Researcher: The target is a BrnT family toxin from Spirochaetales: MRLDGIDWDDEKNATNKRLHHVDFEDAQYIFWDGNRLEREDKSEGNTSGEERWQTLGMVGKTLFVVYAERGNAKRIITARIATKKERRSYNGYYQIEGEGWTKAT
The starting nanobody is: QVQLQESGGGLVQAGGSLRLSCKASGITSPFTLTTWYRQAPGKERELVALIYRDGSTGTVDSVKGRFTISRDNVQNTVYLEMNNLKPEDTAVYYCNANDNAREASYWGQGTQVTVSS

Co-folded model of the target and the binder:
Amino acid sequence: MRLDGIDWDDEKNATNKRLHHVDFEDAQYIFWDGNRLEREDKSEGNTSGEERWQTLGMVGKTLFVVYAERGNAKRIITARIATKKERRSYNGYYQIEGEGWTKAT
Amino acid sequence: QVQLQESGGGLVQAGGSLRLSCKASGITSPFTLTTWYRQAPGKERELVALIYRDGSTGTVDSVKGRFTISRDNVQNTVYLEMNNLKPEDTAVYYCNANDNAREASYWGQGTQVTVSS
């Protein structure tokens, strides 16, 4: 793993690069962003029983990253470039728009 | 129009120090994120360090403890202070700056750093 406490499935990263053009090796740096936003991922696709989180933060562009917590580690599941609405939330509108985002720190 | 200019590269012996500068001109608002990348011959460009508008920073493990990123908002300049340089640090160093509100990304032309043994 590149950063301590971060991992991912190599096959999922290959799929993510093909579909979203974002490499998890780059996306992992989202956790350096002290202004990143997080919210719990309660989507129907989460059948694992693990807590999953959605994160908005910048690595170059604003990214949207889904990760699961496993013990003391974070496992990246998907990463993509944020939508305009998500980028707006990151830029400060999250407190006005009430979409469940909170700062990670 | 926004332009970034890197400077401060050069030839240095192993164990030496350099300070790179990324000076921005033509800006109307602060960048959201500034990042130093490097690219050695035959290799992919790799992230080295970054600094956010709020002043928080990150550096990759291969340079942690040796490189420091900082910013001077009066001069609109981001610095990469490089200490205890090693031959494997030899690369062209690029700065990248992003203005998230404008969806704008800017790159400098690069500055060569060569570390001899």
Where do they meet?

Modeller: Every structure and outcome here is computed rather than measured. Numbering is sequential, not an antibody scheme. The binder's framework and CDR2 cover target Y29 and W32, CDR1 lies against target M58 to G60, and CDR3 reaches target T62, R87 and N91. I label target residues; the rest are the binder's.

Researcher: Take S to F at position 29 and Y to L at 52. S29 has no steady contact; Y52 touches target W32, D33 and M58, hydrogen-bonding to M58's backbone. What's the predicted effect?

Modeller: Strongly negative, with no reliable pose. Leucine cannot make that hydrogen bond, which may matter. The starting design remains the incumbent.

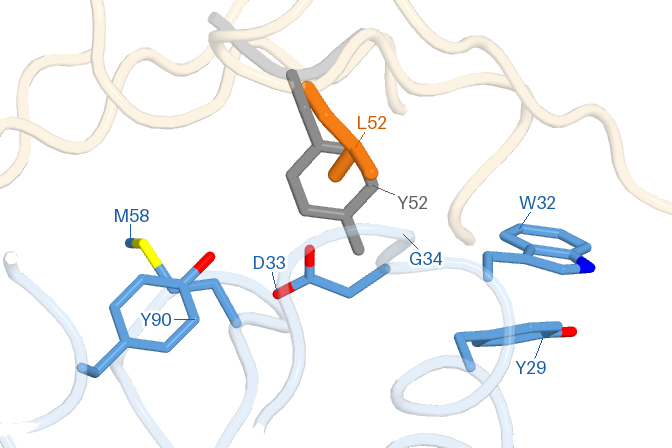
Y to L at 52 near target W32, D33 and M58, with old side chains gray, new ones orange and target residues blue. Throughout, dashed lines are the polar contacts of just the one model drawn; the text counts only contacts that most of the models share.

Researcher: L33 rests on target M58, V59 and G60, and L50 on target W32. Would L to R at 33 and L to H at 50 strengthen the grip?

Modeller: No, the predicted grip is far weaker and the placement uncertain. Polar groups probably suit these greasy contacts poorly.

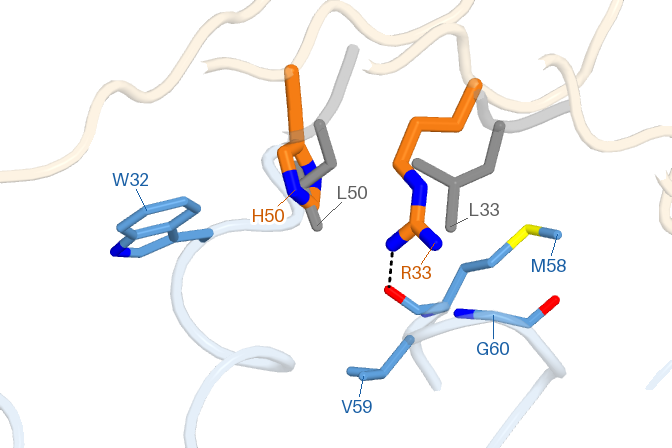
L to R at 33 and L to H at 50, near target W32 and M58.

Researcher: D54 hydrogen-bonds to target N35, and G58 grazes target W32. Do D to N at 54 and G to D at 58 strengthen or weaken the complex?

Modeller: They greatly weaken the modelled complex, leaving no dependable pose. Asparagine can still hydrogen-bond, but aspartate may crowd the tryptophan.

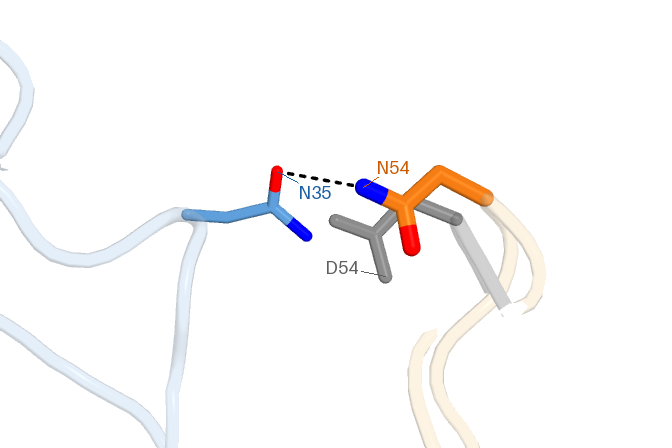
D to N at 54, beside target N35.

Researcher: What's the effect of L to I at 33, Y to H at 52 and T to N at 59? The first two flank target M58; T59 brushes target W32.

Modeller: Very negative, with no settled pose predicted. Isoleucine branches differently and histidine is shorter, so either could spoil the fit.

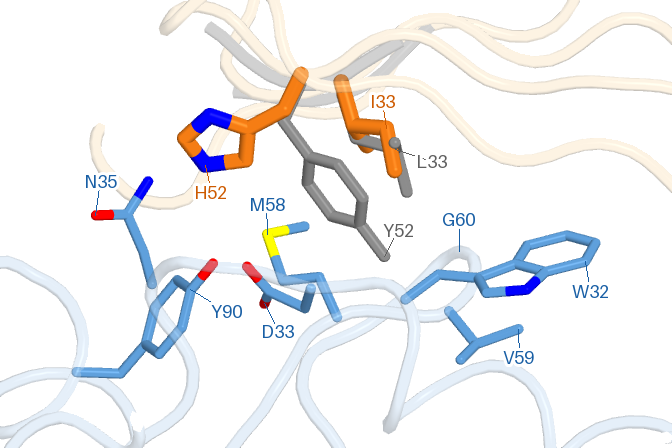
Y to H at 52 and L to I at 33, around target W32 and M58.

Researcher: Would L to I at 33, by target M58, help alongside L to F at 50 and G to F at 58, both by target W32?

Modeller: No, predicted binding drops sharply, without a trustworthy pose. Two added rings may overfill the space around the tryptophan.

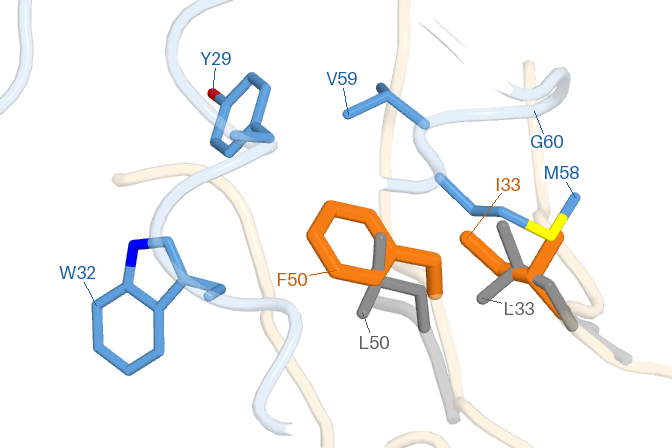
L to I at 33 and L to F at 50, near target W32 and M58.

Researcher: Y52 spans target W32 to M58, and S56 skims target W32 and G34. Do Y to A at 52 and S to W at 56 strengthen or weaken things?

Modeller: They weaken predicted binding severely, and docking becomes uncertain. Alanine presumably leaves a gap that the new tryptophan cannot fill.

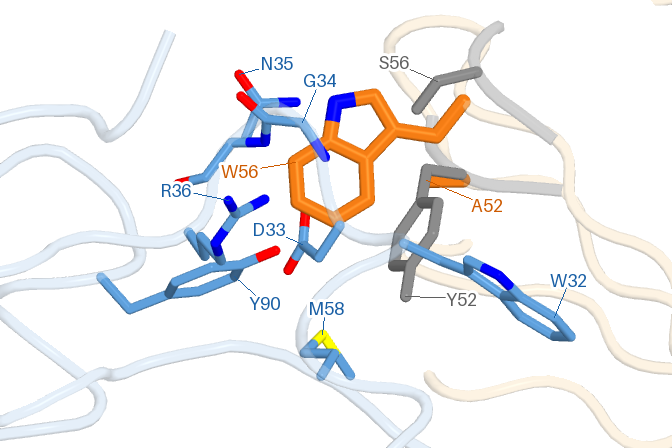
Y to A at 52 and S to W at 56, near target W32, G34 and M58.

Researcher: What's the effect of L to W at 33, Y to H at 52 and G to L at 58, where the binder meets target M58 and W32?

Modeller: Heavily negative in the prediction, with no clear pose. Added bulk or the missing tyrosine could each be responsible.

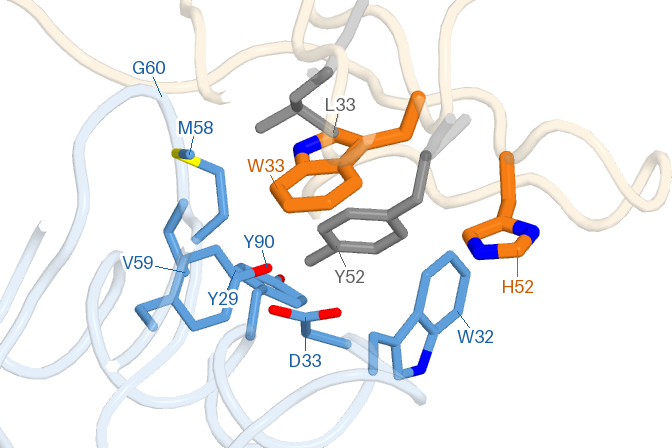
L to W at 33 and Y to H at 52, near target W32 and M58.

Researcher: Would Y to R at 52, D to E at 54 and G to I at 58 tighten their contacts with target W32, D33, N35 and M58?

Modeller: No, expected binding is much weaker. Arginine might pair with target D33, but no credible pose emerges, and the lost ring may cost more.

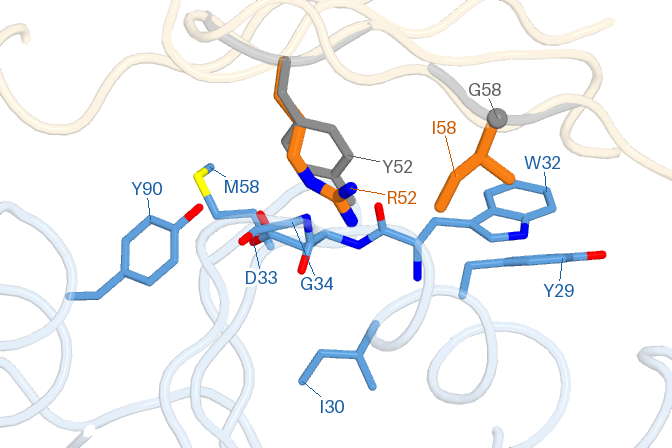
Y to R at 52 and G to I at 58, near target W32 and D33.

Researcher: T32 and Y52 touch target M58; so does N100, which also meets target R87 and hydrogen-bonds to target T62 and N91. Do T to L at 32, Y to V at 52 and N to L at 100 strengthen or weaken the complex?

Modeller: They weaken it greatly, and the predicted pose is unreliable. Nonpolar replacements probably leave hydrogen-bonding partners unsatisfied.

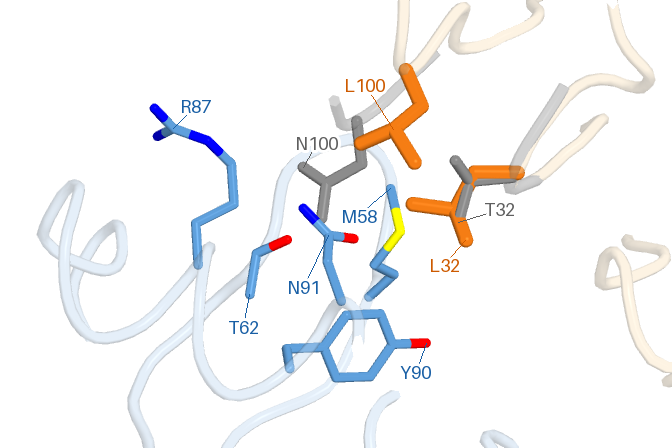
N to L at 100 and T to L at 32, near target M58, T62 and N91.

Researcher: N96 has no steady contact, and A101 grazes target N91. What's the effect of N to H at 96 and A to D at 101?

Modeller: Positive in the prediction, so this mutant becomes the incumbent. H96 brushes target G60, D101 brushes target Y93, and N98 now rests on target M58. However, L33 loses target V59 and G60, and N100 loses its bond to target T62. These contacts don't clearly explain the gain.

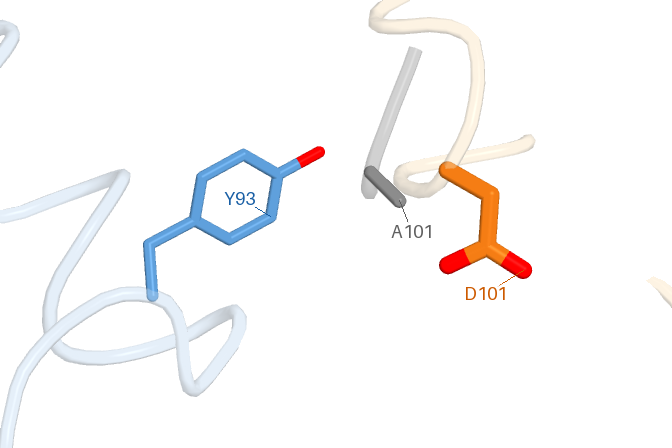
A to D at 101, near target Y93.

Researcher: D54 bonds to target N35; N98 touches target M58 and bonds to target G60's backbone. Would D to K at 54 and N to T at 98 strengthen the grip?

Modeller: No, the modelled grip is far weaker. K54 hardly reaches target N35, and T98 keeps only target M58. Losing both hydrogen bonds likely outweighs N100 regaining its bond to target T62.

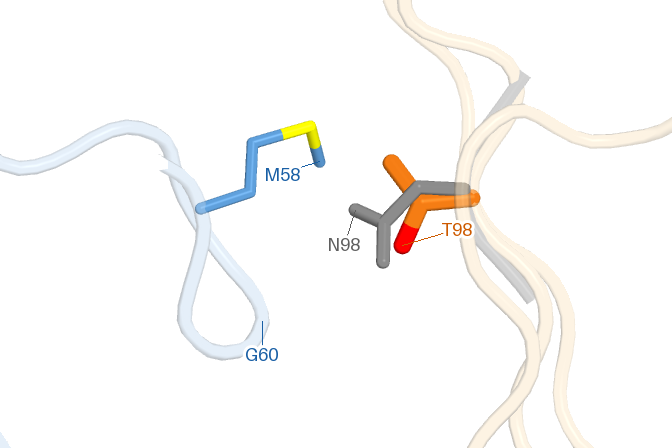
N to T at 98, beside target M58 and G60.

Researcher: G58 and D101 lightly touch target W32 and Y93, respectively. Do G to D at 58 and D to N at 101 strengthen or weaken binding?

Modeller: They weaken predicted binding badly, with no convincing pose. Every mutant replacing G58 has fared poorly, suggesting little room there, though none changes it alone.

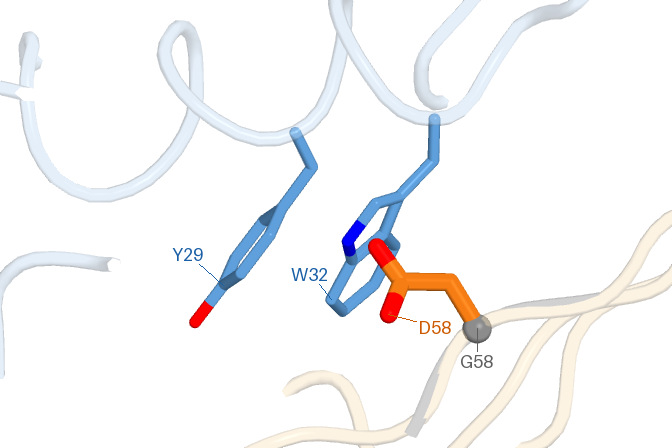
G to D at 58, near target Y29 and W32.

Researcher: What's the effect of just N to Y at 98, against target M58 and G60?

Modeller: Strongly negative, with no firm pose predicted. Perhaps, with these neighbours, the ring cannot make up for asparagine's bond to the target backbone.

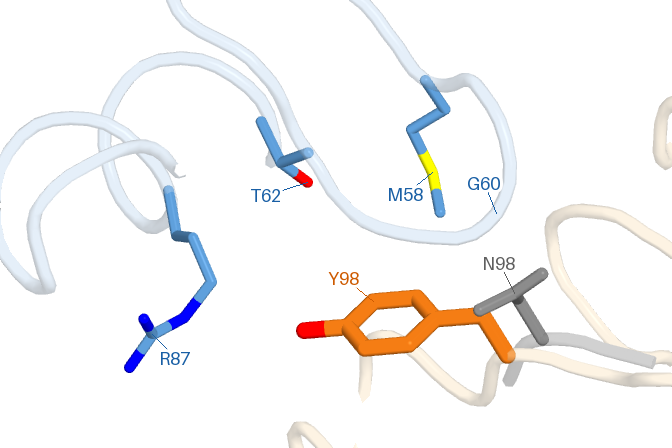
N to Y at 98, near target M58, G60 and T62.

Researcher: T32 and N98 touch target M58, while S105 has no steady partner. Would T to D at 32, N to Y at 98 and S to E at 105 strengthen the grip?

Modeller: Yes, predicted binding improves, making this the incumbent. D32 keeps target M58, Y98 lies across target M58, G60 and K61, and E105 forms a salt bridge with that lysine. L33 recovers target V59 and G60, though E44 nears the like-charged target D23. The tyrosine apparently needs one or both accompanying mutations.

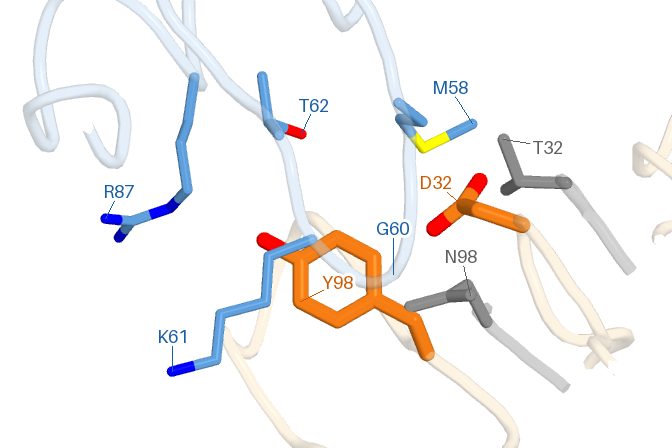
N to Y at 98 and T to D at 32, near target M58, G60 and K61.

Researcher: Both D32 and Y98 contact target M58, and Y98 reaches target G60 and K61. Do D to S at 32 and Y to N at 98 strengthen or weaken the complex?

Modeller: They weaken the computed complex greatly. Both keep target M58, and N98 bonds to target G60's backbone, but E105 stops packing against target K61 and D101 loses a bond to target N91. The ring may help hold CDR3 in place, though the change at 32 could also be responsible.

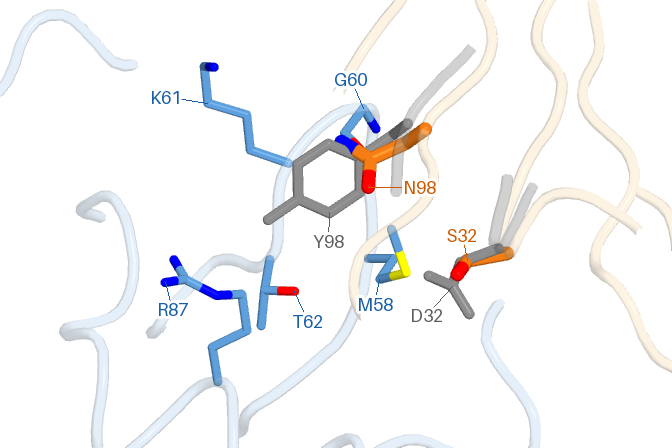
Y to N at 98 and D to S at 32, near target M58, G60 and K61.

Researcher: D99 has no steady target contact. What's the effect of D to E at 99?

Modeller: Positive for predicted binding, giving a new incumbent. E99 has no steady contact either, but Y98 gains a hydrogen bond to target T62. The longer side chain may act indirectly, adjusting the loop.

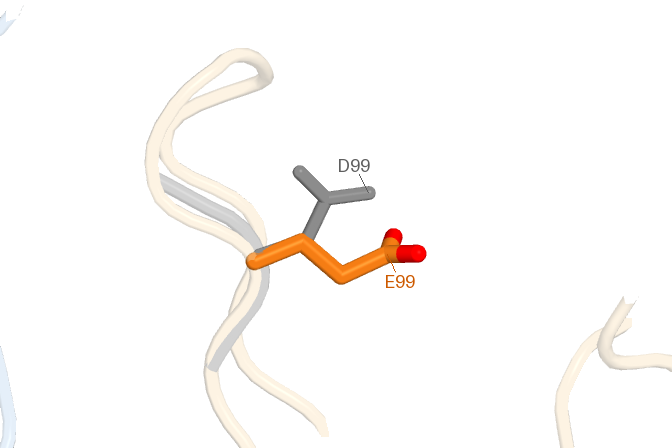
D to E at 99, with no target residue close enough to draw.

Researcher: H96 rests on target G60, Y98 touches target M58, G60, K61 and T62, and D101 bonds to target N91. Would H to N at 96, Y to N at 98 and D to A at 101 help?

Modeller: No, the expected grip weakens sharply. N96 only grazes target G60, and N98 keeps just that glycine. A101 bonds through its backbone to target R87, while N100 loses a bond to that arginine's backbone and gains target M58. Reduced coverage of the target loop is a plausible cause.

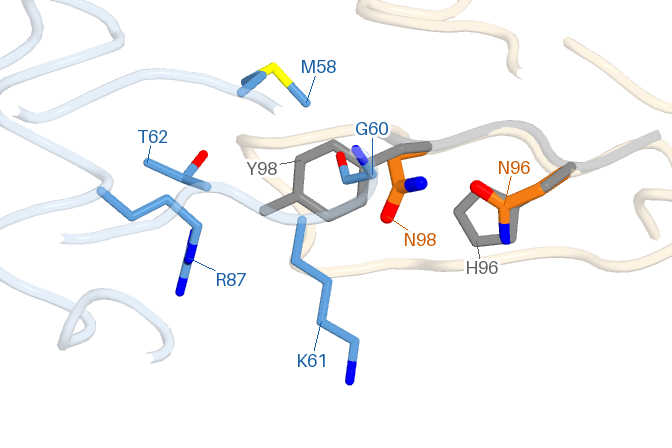
Y to N at 98 and H to N at 96, near target G60, K61 and T62.

Researcher: D32 sits against target M58. Does D to T at 32 strengthen or weaken the complex?

Modeller: It weakens predicted binding greatly, leaving no secure pose. Aspartate therefore matters in this background, though contacts don't explain why: threonine touched the same methionine earlier.

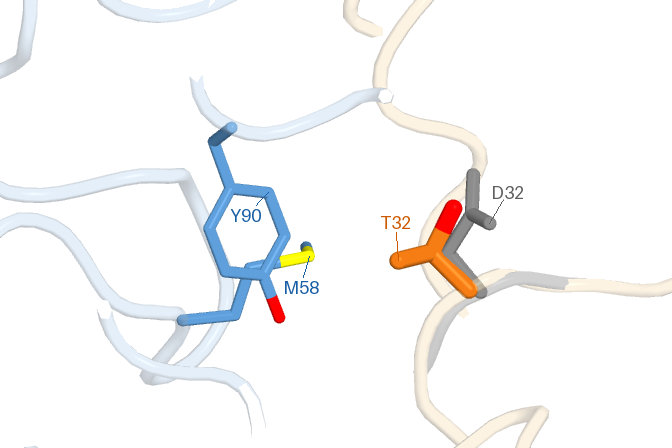
D to T at 32, near target M58 and Y90.

Researcher: Which design comes out best?

Modeller: The incumbent carrying D32, H96, Y98, E99, D101 and E105, confidently placed and predicted to bind far better than the start: QVQLQESGGGLVQAGGSLRLSCKASGITSPFDLTTWYRQAPGKERELVALIYRDGSTGTVDSVKGRFTISRDNVQNTVYLEMNNLKPEDTAVYYCHAYENDREAEYWGQGTQVTVSS

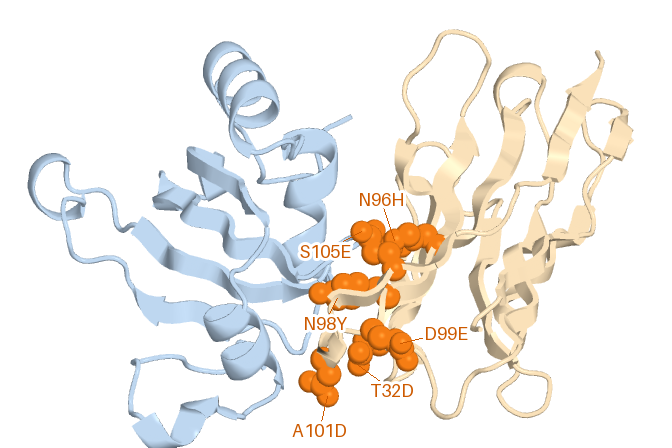
The final complex, target pale blue and binder pale orange, with changed side chains as orange spheres.

Researcher: What does this target want?

Modeller: The predictions favor nonpolar L47, L50 and V60 over target Y29 and W32, with L33 against target M58 to G60. They favor Y52 bridging target W32 and M58, and D54 bonding to target N35. These preferences are inferred from contacts and combined mutations, not single changes.

In CDR3, they favor H96 and aromatic Y98 along the target's G60 loop, polar N100 and D101 toward target N91, and glutamates at 103 and 105 pairing with target R87 and K61. Single mutations support D32 and E99, possibly through indirect effects.

They argue against replacing Y52, adding side chains at 58, putting charge or bulk at 33, and using Y98 without D32.